# Side-chain changes in a minibinder against a bacterial restriction endonuclease

The binder covers a surface of a bacterial restriction endonuclease made mostly of loops, where lysines flank a patch of nonpolar side chains and exposed backbone. All structures and binding effects described here come from computational prediction, not from experiment.

Target sequence: MNELQELASLIKQRNQIDSLISVIINRPAIIGHTGEYIASRIFGIRLAESASHKGIDGYFTDGSLQGRSVNIKWYTKKTGLLDINPDCLPDYFLVMTGGKGSAVSSKGKTLPWCIKHVYLFDAAELVNELAARGVGIGIATSVKKDMWEQAEIYPVQRNRLFEVNEEMARQLRLFDF

Starting binder, 73 residues: SVFSEDYDMSPEDVADFILEMSESSSEVVRRGKDFIRRDGVPKSDRRKIISRFEDFFPTEEEFQEAYQELLYA

The two are predicted to dock like this:
Amino acid sequence: MNELQELASLIKQRNQIDSLISVIINRPAIIGHTGEYIASRIFGIRLAESASHKGIDGYFTDGSLQGRSVNIKWYTKKTGLLDINPDCLPDYFLVMTGGKGSAVSSKGKTLPWCIKHVYLFDAAELVNELAARGVGIGIATSVKKDMWEQAEIYPVQRNRLFEVNEEMARQLRLFDF
Amino acid sequence: SVFSEDYDMSPEDVADFILEMSESSSEVVRRGKDFIRRDGVPKSDRRKIISRFEDFFPTEEEFQEAYQELLYA
Repeated sequence: MNELQELASLIKQRNQIDSLISVIINRPAIIGHTGEYIASRIFGIRLAESASHKGIDGYFTDGSLQGRSVNIKWYTKKTGLLDINPDCLPDYFLVMTGGKGSAVSSKGKTLPWCIKHVYLFDAAELVNELAARGVGIGIATSVKKDMWEQAEIYPVQRNRLFEVNEEMARQLRLFDF
Repeated sequence: SVFSEDYDMSPEDVADFILEMSESSSEVVRRGKDFIRRDGVPKSDRRKIISRFEDFFPTEEEFQEAYQELLYA
């Protein structure tokens, strides 16, 4: 089998897998859509039908945050960076990340989709703290280590804004490859 | 500095994040420039960030143009 034949075979397999994922999530099988589906089912979030409200992916459906808006992010690697649009703030950022990774292993390679950590930021508090520290806000906003740690809800429950119960943790472990 | 021990990130992490969020070379340049200007990144760290972008550009000429634009942003 020459390299073009092998590539064609792999693309066909990828197309089949993407199609199966898209049936489950009822949207094209990209990381953002898939992450929104996962978060909606685990954390009780009603996804917005359309992107009529920039920066809001959905609303919490129960618990202490019921009715509050959320923007959902899934990054393949934990980098310390967060994409923030200050003109379109939700009530919360829910951020799922893969592992830290090494610079060598990640260069020029497709990173796997996995969930190693989940963070919940109160968006107004986050923006106020960044401004107080003199940090510029935007695409690739630098967020200090202690702010990530305080926001963590999985695998270590440090954030008091949202409790990750045992059922939620069990479901998250399905994606913790 | 955003690369101090108060942050758990490297210039390579910044480059990887920008590449993951970008769909075109123009987005890489725009976002790289925004980060460099916003955080006052010194040239030694800029070089580390920019060098990681090389394989994203289709030609060496395009990369070198982006390199100079970002280095002196």

Each design makes one change to the binder and is compared with the working design, the best so far.

## Glu20→Arg

Glu20→Arg is predicted to be harmful. In the binder's first helix, glutamate hydrogen-bonds to target Thr76, including its backbone, whereas arginine finds no lasting partner. Binder salt bridges to target Lys77 and Lys100 are also lost, though one forms with Lys78.

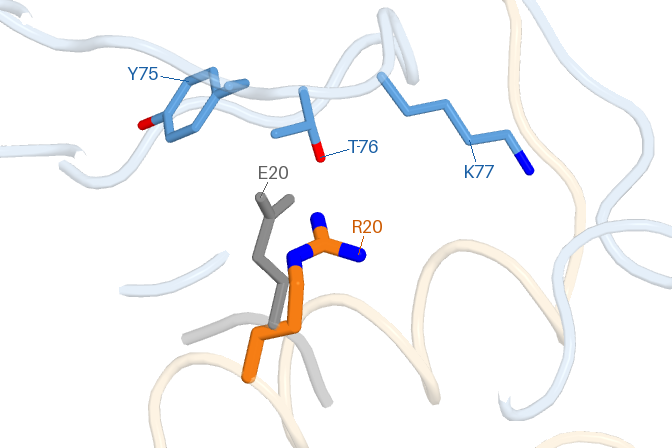
Glu20→Arg near target Tyr75, Thr76 and Lys77, with the old side chain gray, the new one orange and target residues blue. Each close-up shows one of several predicted models, with close polar atoms joined by dashes; the description keeps to bonds found in a majority of the models.

## Arg30→Tyr

Arg30→Tyr, in the second helix, is predicted to be very harmful, leaving no reliable binding pose. The arginine only grazes target Ile139, so its contacts do not explain the size of the effect.

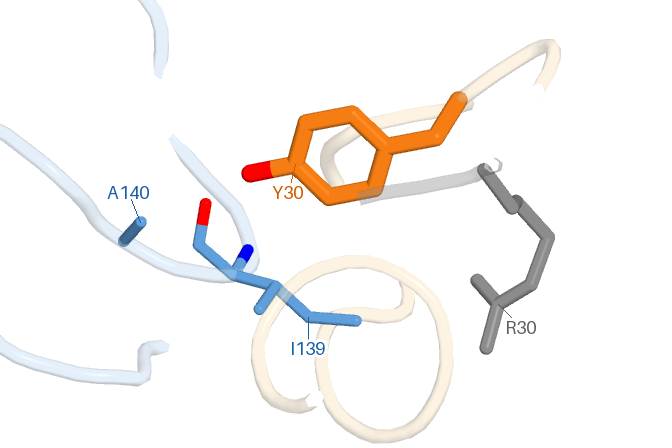
Arg30→Tyr, overlaid on the earlier design's pose, near target Ile139 and Ala140.

## Asp39→Asn

The prediction for Asp39→Asn is harmful. This second-helix aspartate brushes target Val135 and Ser142, and asparagine keeps only the faint Ser142 contact. With so little direct contact, the lost negative charge may matter on this lysine-rich surface.

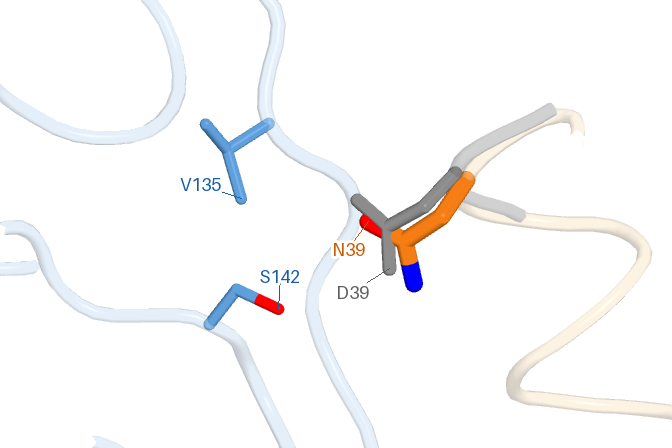
Asp39→Asn beside target Val135 and Ser142.

## Glu12→Thr

Glu12→Thr is predicted to be harmless but brings no gain, so it is not kept. Both side chains rest against target Ala103 from the first helix, suggesting that this contact needs no charge.

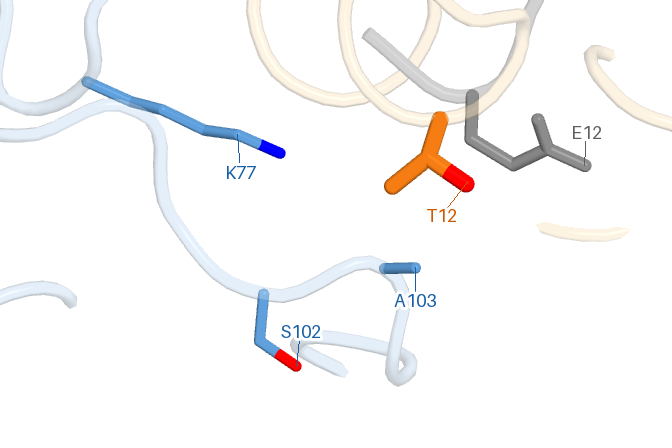
Glu12→Thr near target Lys77, Ser102 and Ala103.

## Arg38→Val

Arg38→Val is predicted to be severely harmful, and no dependable pose emerges. From the second helix, arginine lies along target Gly136, Ile137 and Gly138 and hydrogen-bonds to the backbone of Gly136 and Ala140. Valine lacks both the reach and the donor groups, which probably removes an anchor.

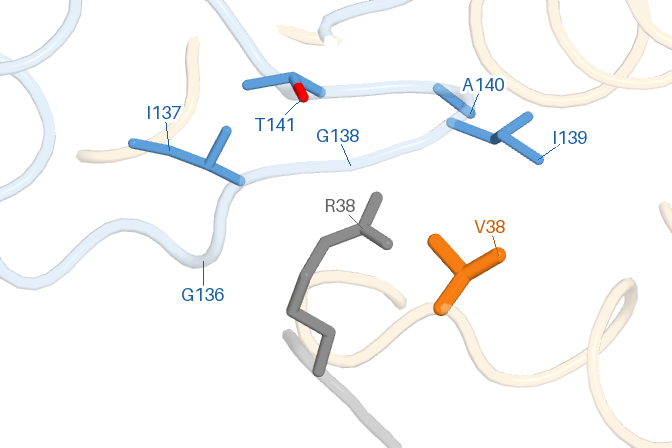
Arg38→Val, overlaid on the earlier design's pose, beside the target loop from Gly136 to Thr141.

## Phe17→Trp

Enlarging the ring with Phe17→Trp is predicted to be harmful. This first-helix phenylalanine nestles among target Tyr75, Thr79, Leu81, Leu82 and Ala140. Tryptophan trades Thr79 and Leu82 for Asp83 and Ile139, suggesting that the larger ring cannot settle into the same space.

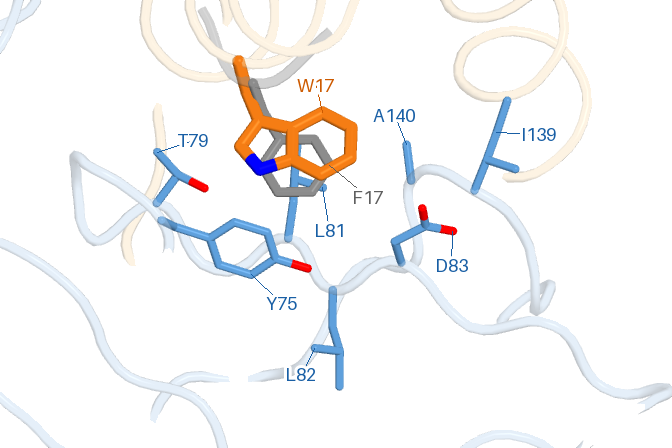
Phe17→Trp among target Tyr75, Thr79, Leu81, Leu82, Asp83, Ile139 and Ala140.

## Glu12→Asp

Glu12→Asp is predicted to be neutral and is not carried forward. The shorter acid touches target Ser105 instead of Ala103. As with threonine, the position appears tolerant.

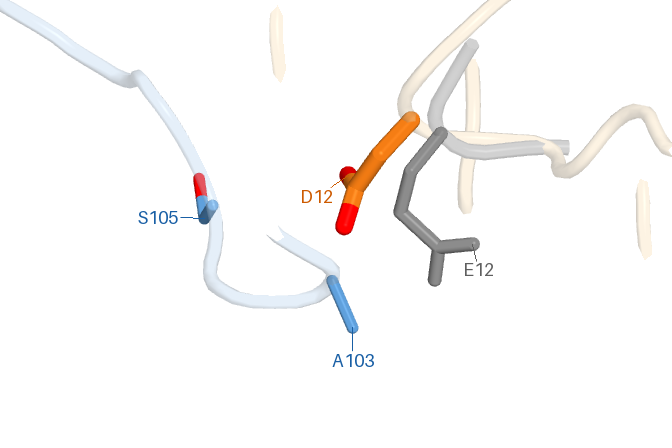
Glu12→Asp near target Ala103 and Ser105.

## Phe35→Trp

In the second helix, Phe35→Trp is predicted to be harmful. Tryptophan retains the contact with target Ala140 and adds a hydrogen bond to Ser142, but binder Val2 and Met9 both lose touch with that serine. The new bond may come at the cost of displacing its neighbours.

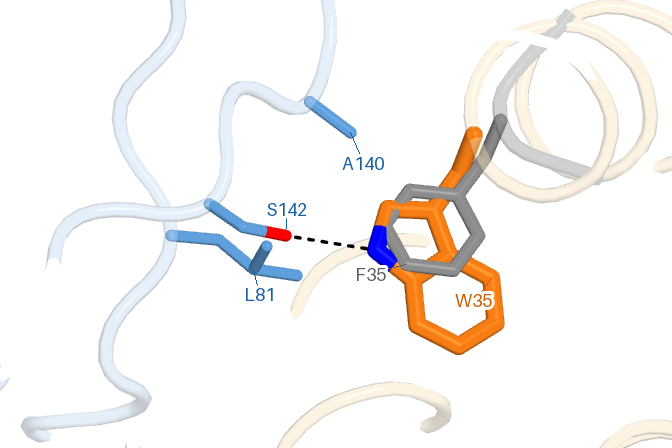
Phe35→Trp near target Leu81, Ala140 and Ser142.

## Asp39→Glu

Asp39→Glu is predicted to be helpful and enters the working design. Where aspartate only skims target Ser142, glutamate hydrogen-bonds to it. Taken with the asparagine result, this suggests that the position benefits from a negative charge with longer reach. The gain comes despite lost binder contacts with target Ala103, Ala140 and Lys145.

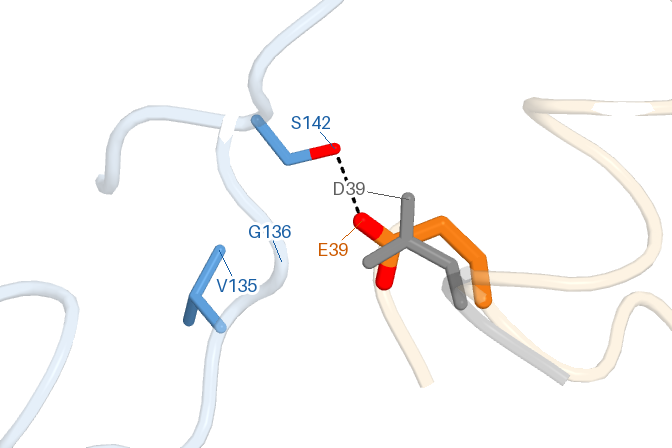
Asp39→Glu near target Val135, Gly136 and Ser142.

## Arg31→Tyr

Arg31→Tyr is predicted to be helpful, and it joins Glu39 in the working design. Both side chains lie against target Ile139 from the second helix, but an aromatic ring is plausibly the better cover for this nonpolar residue. Binder Met21 now also reaches Ile139, and binder Phe35 regains target Ala140.

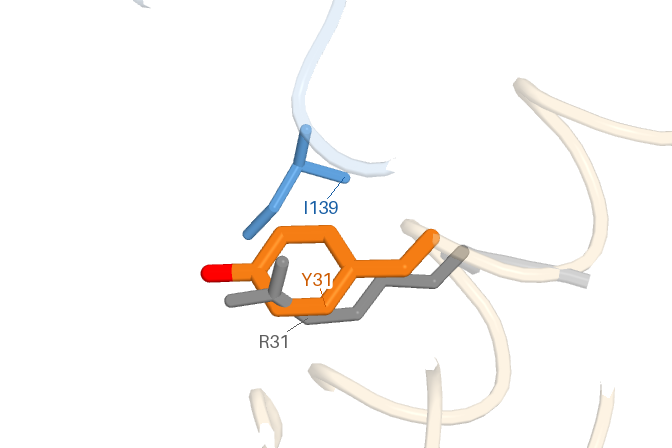
Arg31→Tyr against target Ile139.

## Tyr7→Asp

Tyr7→Asp, in the binder's N-terminal loop, is predicted to be harmful. Tyrosine spans target Ser142, Val143 and Lys144, while aspartate offers only a salt bridge to Lys144. The backbone hydrogen bond between binder Asp6 and target Lys145 also disappears. The ion pair seems a poor substitute for the ring's broad contact.

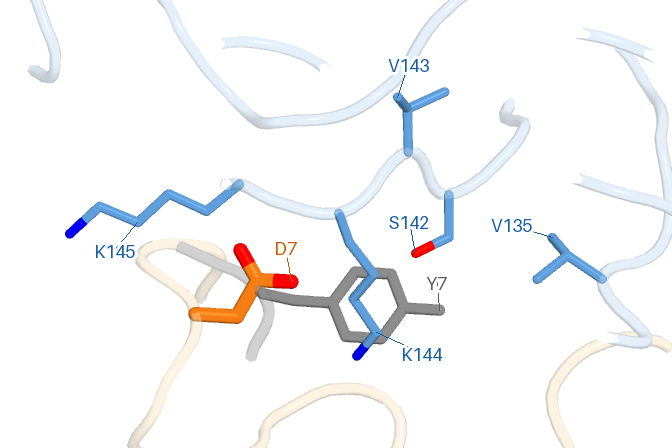
Tyr7→Asp near target Ser142, Val143, Lys144 and Lys145.

## Met9→Asp

A harmful effect is predicted for Met9→Asp in the same loop. Methionine touches target Leu81 and Ser142. Aspartate stays by Leu81 and hydrogen-bonds to the Gly80 backbone, but the binder's polar links to target Lys100 are lost. Placing a charge against leucine is probably costly.

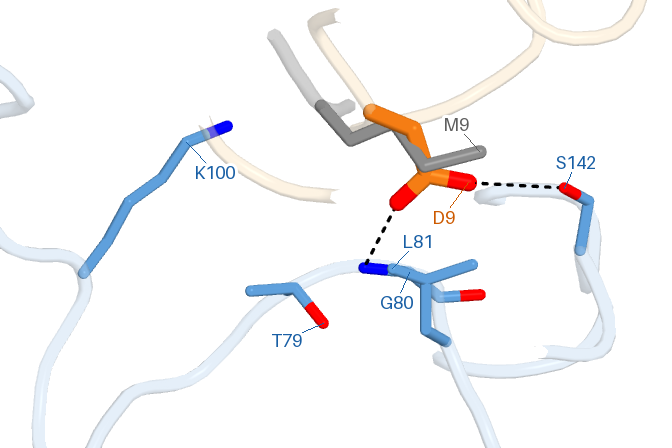
Met9→Asp near target Gly80, Leu81, Lys100 and Ser142.

## Asp13→Tyr

Asp13→Tyr is predicted to be harmful. This first-helix aspartate forms salt bridges with target Lys77 and Lys100. Tyrosine still touches both, reaches Ala103 and hydrogen-bonds to the Gly101 backbone, but the wider contact apparently cannot replace charge pairing.

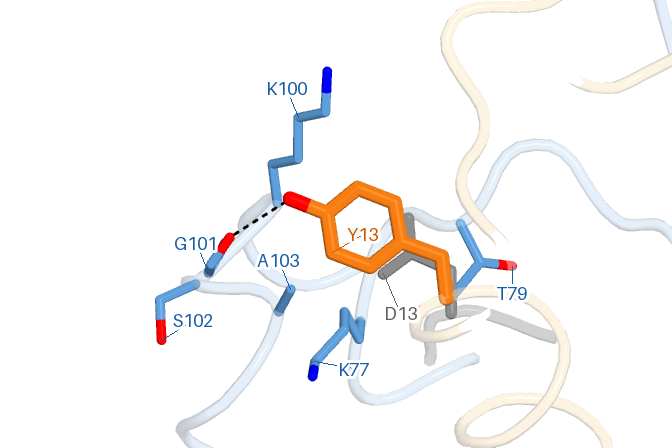
Asp13→Tyr near target Lys77, Lys100, Gly101 and Ala103.

## Asp16→Asn

Although chemically modest, Asp16→Asn is predicted to be very harmful. One helical turn beyond Asp13, the aspartate pairs with target Lys77 and hydrogen-bonds to Ser106. Asparagine merely grazes Ser105, and binder links to target Lys100 also break. Since the side chains are similar in size, charge is the likely requirement.

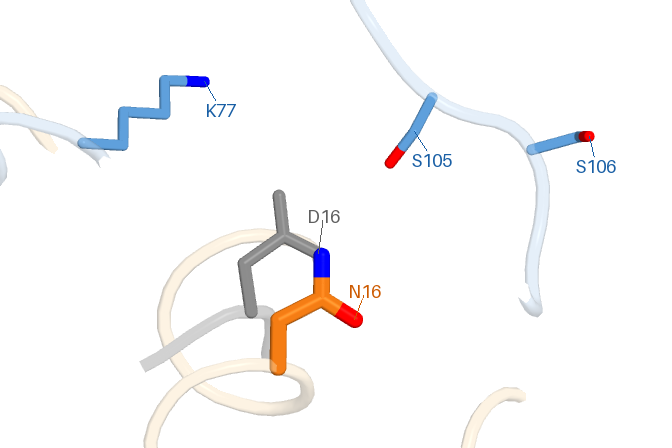
Asp16→Asn near target Lys77, Ser105 and Ser106.

## Tyr7→Asn

Tyr7→Asn is predicted to be harmful. Asparagine touches target Lys144 but gives up Ser142 and Val143. Both small polar replacements fare worse, pointing to the missing ring as the common cause.

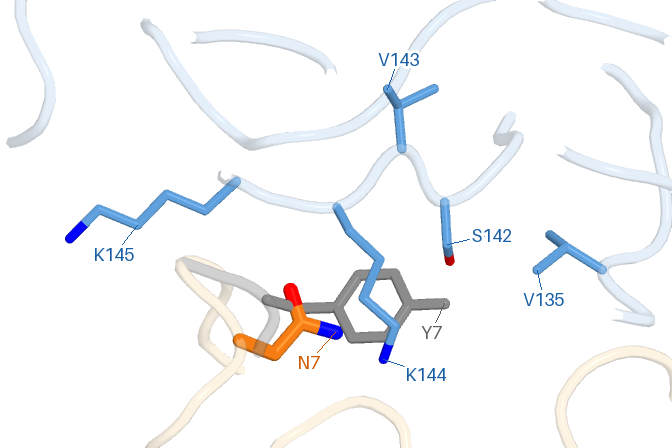
Tyr7→Asn near target Ser142, Val143 and Lys144.

## Glu20→Val

For Glu20→Val, the predicted effect is strongly harmful. In the working design, glutamate rests against target Tyr75 and hydrogen-bonds to Thr76, while valine holds no stable contact. Neither valine nor arginine has a side chain that accepts hydrogen bonds, a likely reason for both losses.

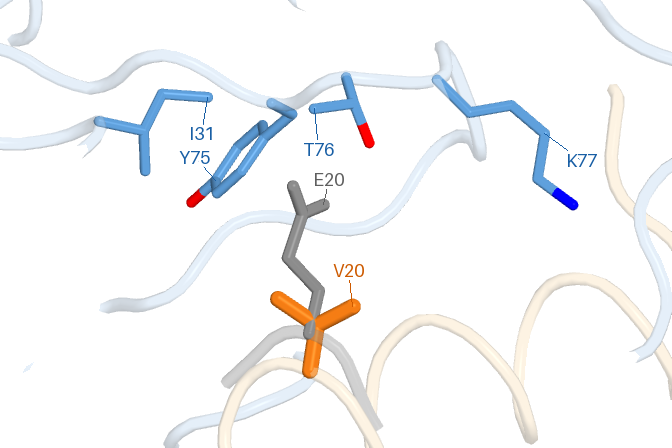
Glu20→Val near target Tyr75, Thr76 and Lys77.

## Glu54→Gln

Glu54→Gln is predicted to be harmless, with no benefit, and is left out. Neither side chain makes a persistent target contact from the third helix, so removing this charge probably leaves the interface undisturbed.

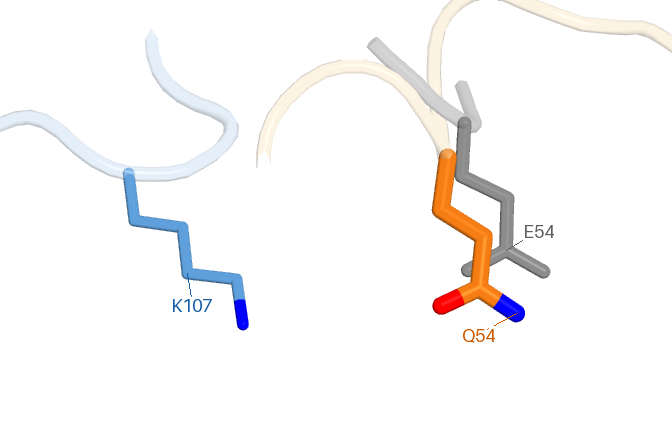
Glu54→Gln with target Lys107.

## The resulting complex

The best design carries Asp39→Glu and Arg31→Tyr. It is predicted to be much better than the starting binder, and its interface is modelled with confidence.

Final sequence: SVFSEDYDMSPEDVADFILEMSESSSEVVRYGKDFIRREGVPKSDRRKIISRFEDFFPTEEEFQEAYQELLYA

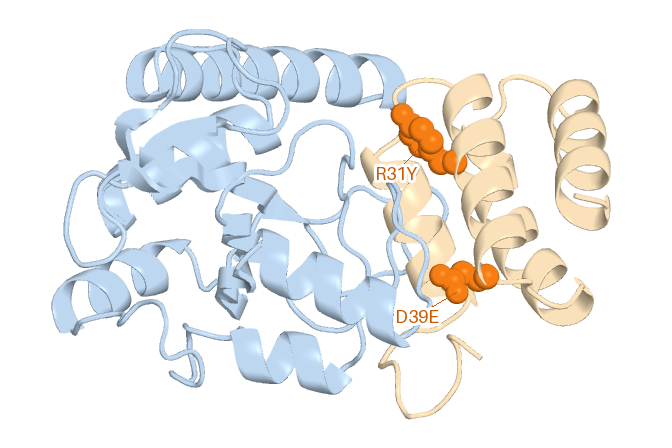
The final complex, with the target pale blue, the binder pale orange and the side chains that differ from the start shown as orange spheres.

## What the predictions favor

The predictions favor an acidic face on the binder's first helix: Asp13 and Asp16 toward the target's lysines, and Glu20 accepting hydrogen bonds from target Thr76. In the second helix, they favor binder Arg38 against the exposed target backbone and Glu39 reaching target Ser142.

Nonpolar contact calls for side chains of matching size. Binder Phe17 and Met9 cover target Leu81, binder Tyr31 and Phe35 cover target Ile139 and Ala140 respectively, and binder Tyr7 lies along target residues 142 to 144.

Binder positions 12 and 54 tolerate the changes tried, whereas Arg30 is best retained despite its slight contact. The changes to avoid are removing the negative charge at binder positions 13, 16, 20 or 39, swapping Arg38 for a short nonpolar residue, enlarging Phe17 or Phe35 to tryptophan, and putting small polar residues at positions 7 or 9. In these predictions, a new hydrogen bond or salt bridge is no guarantee of improvement when it displaces contacts that already fit.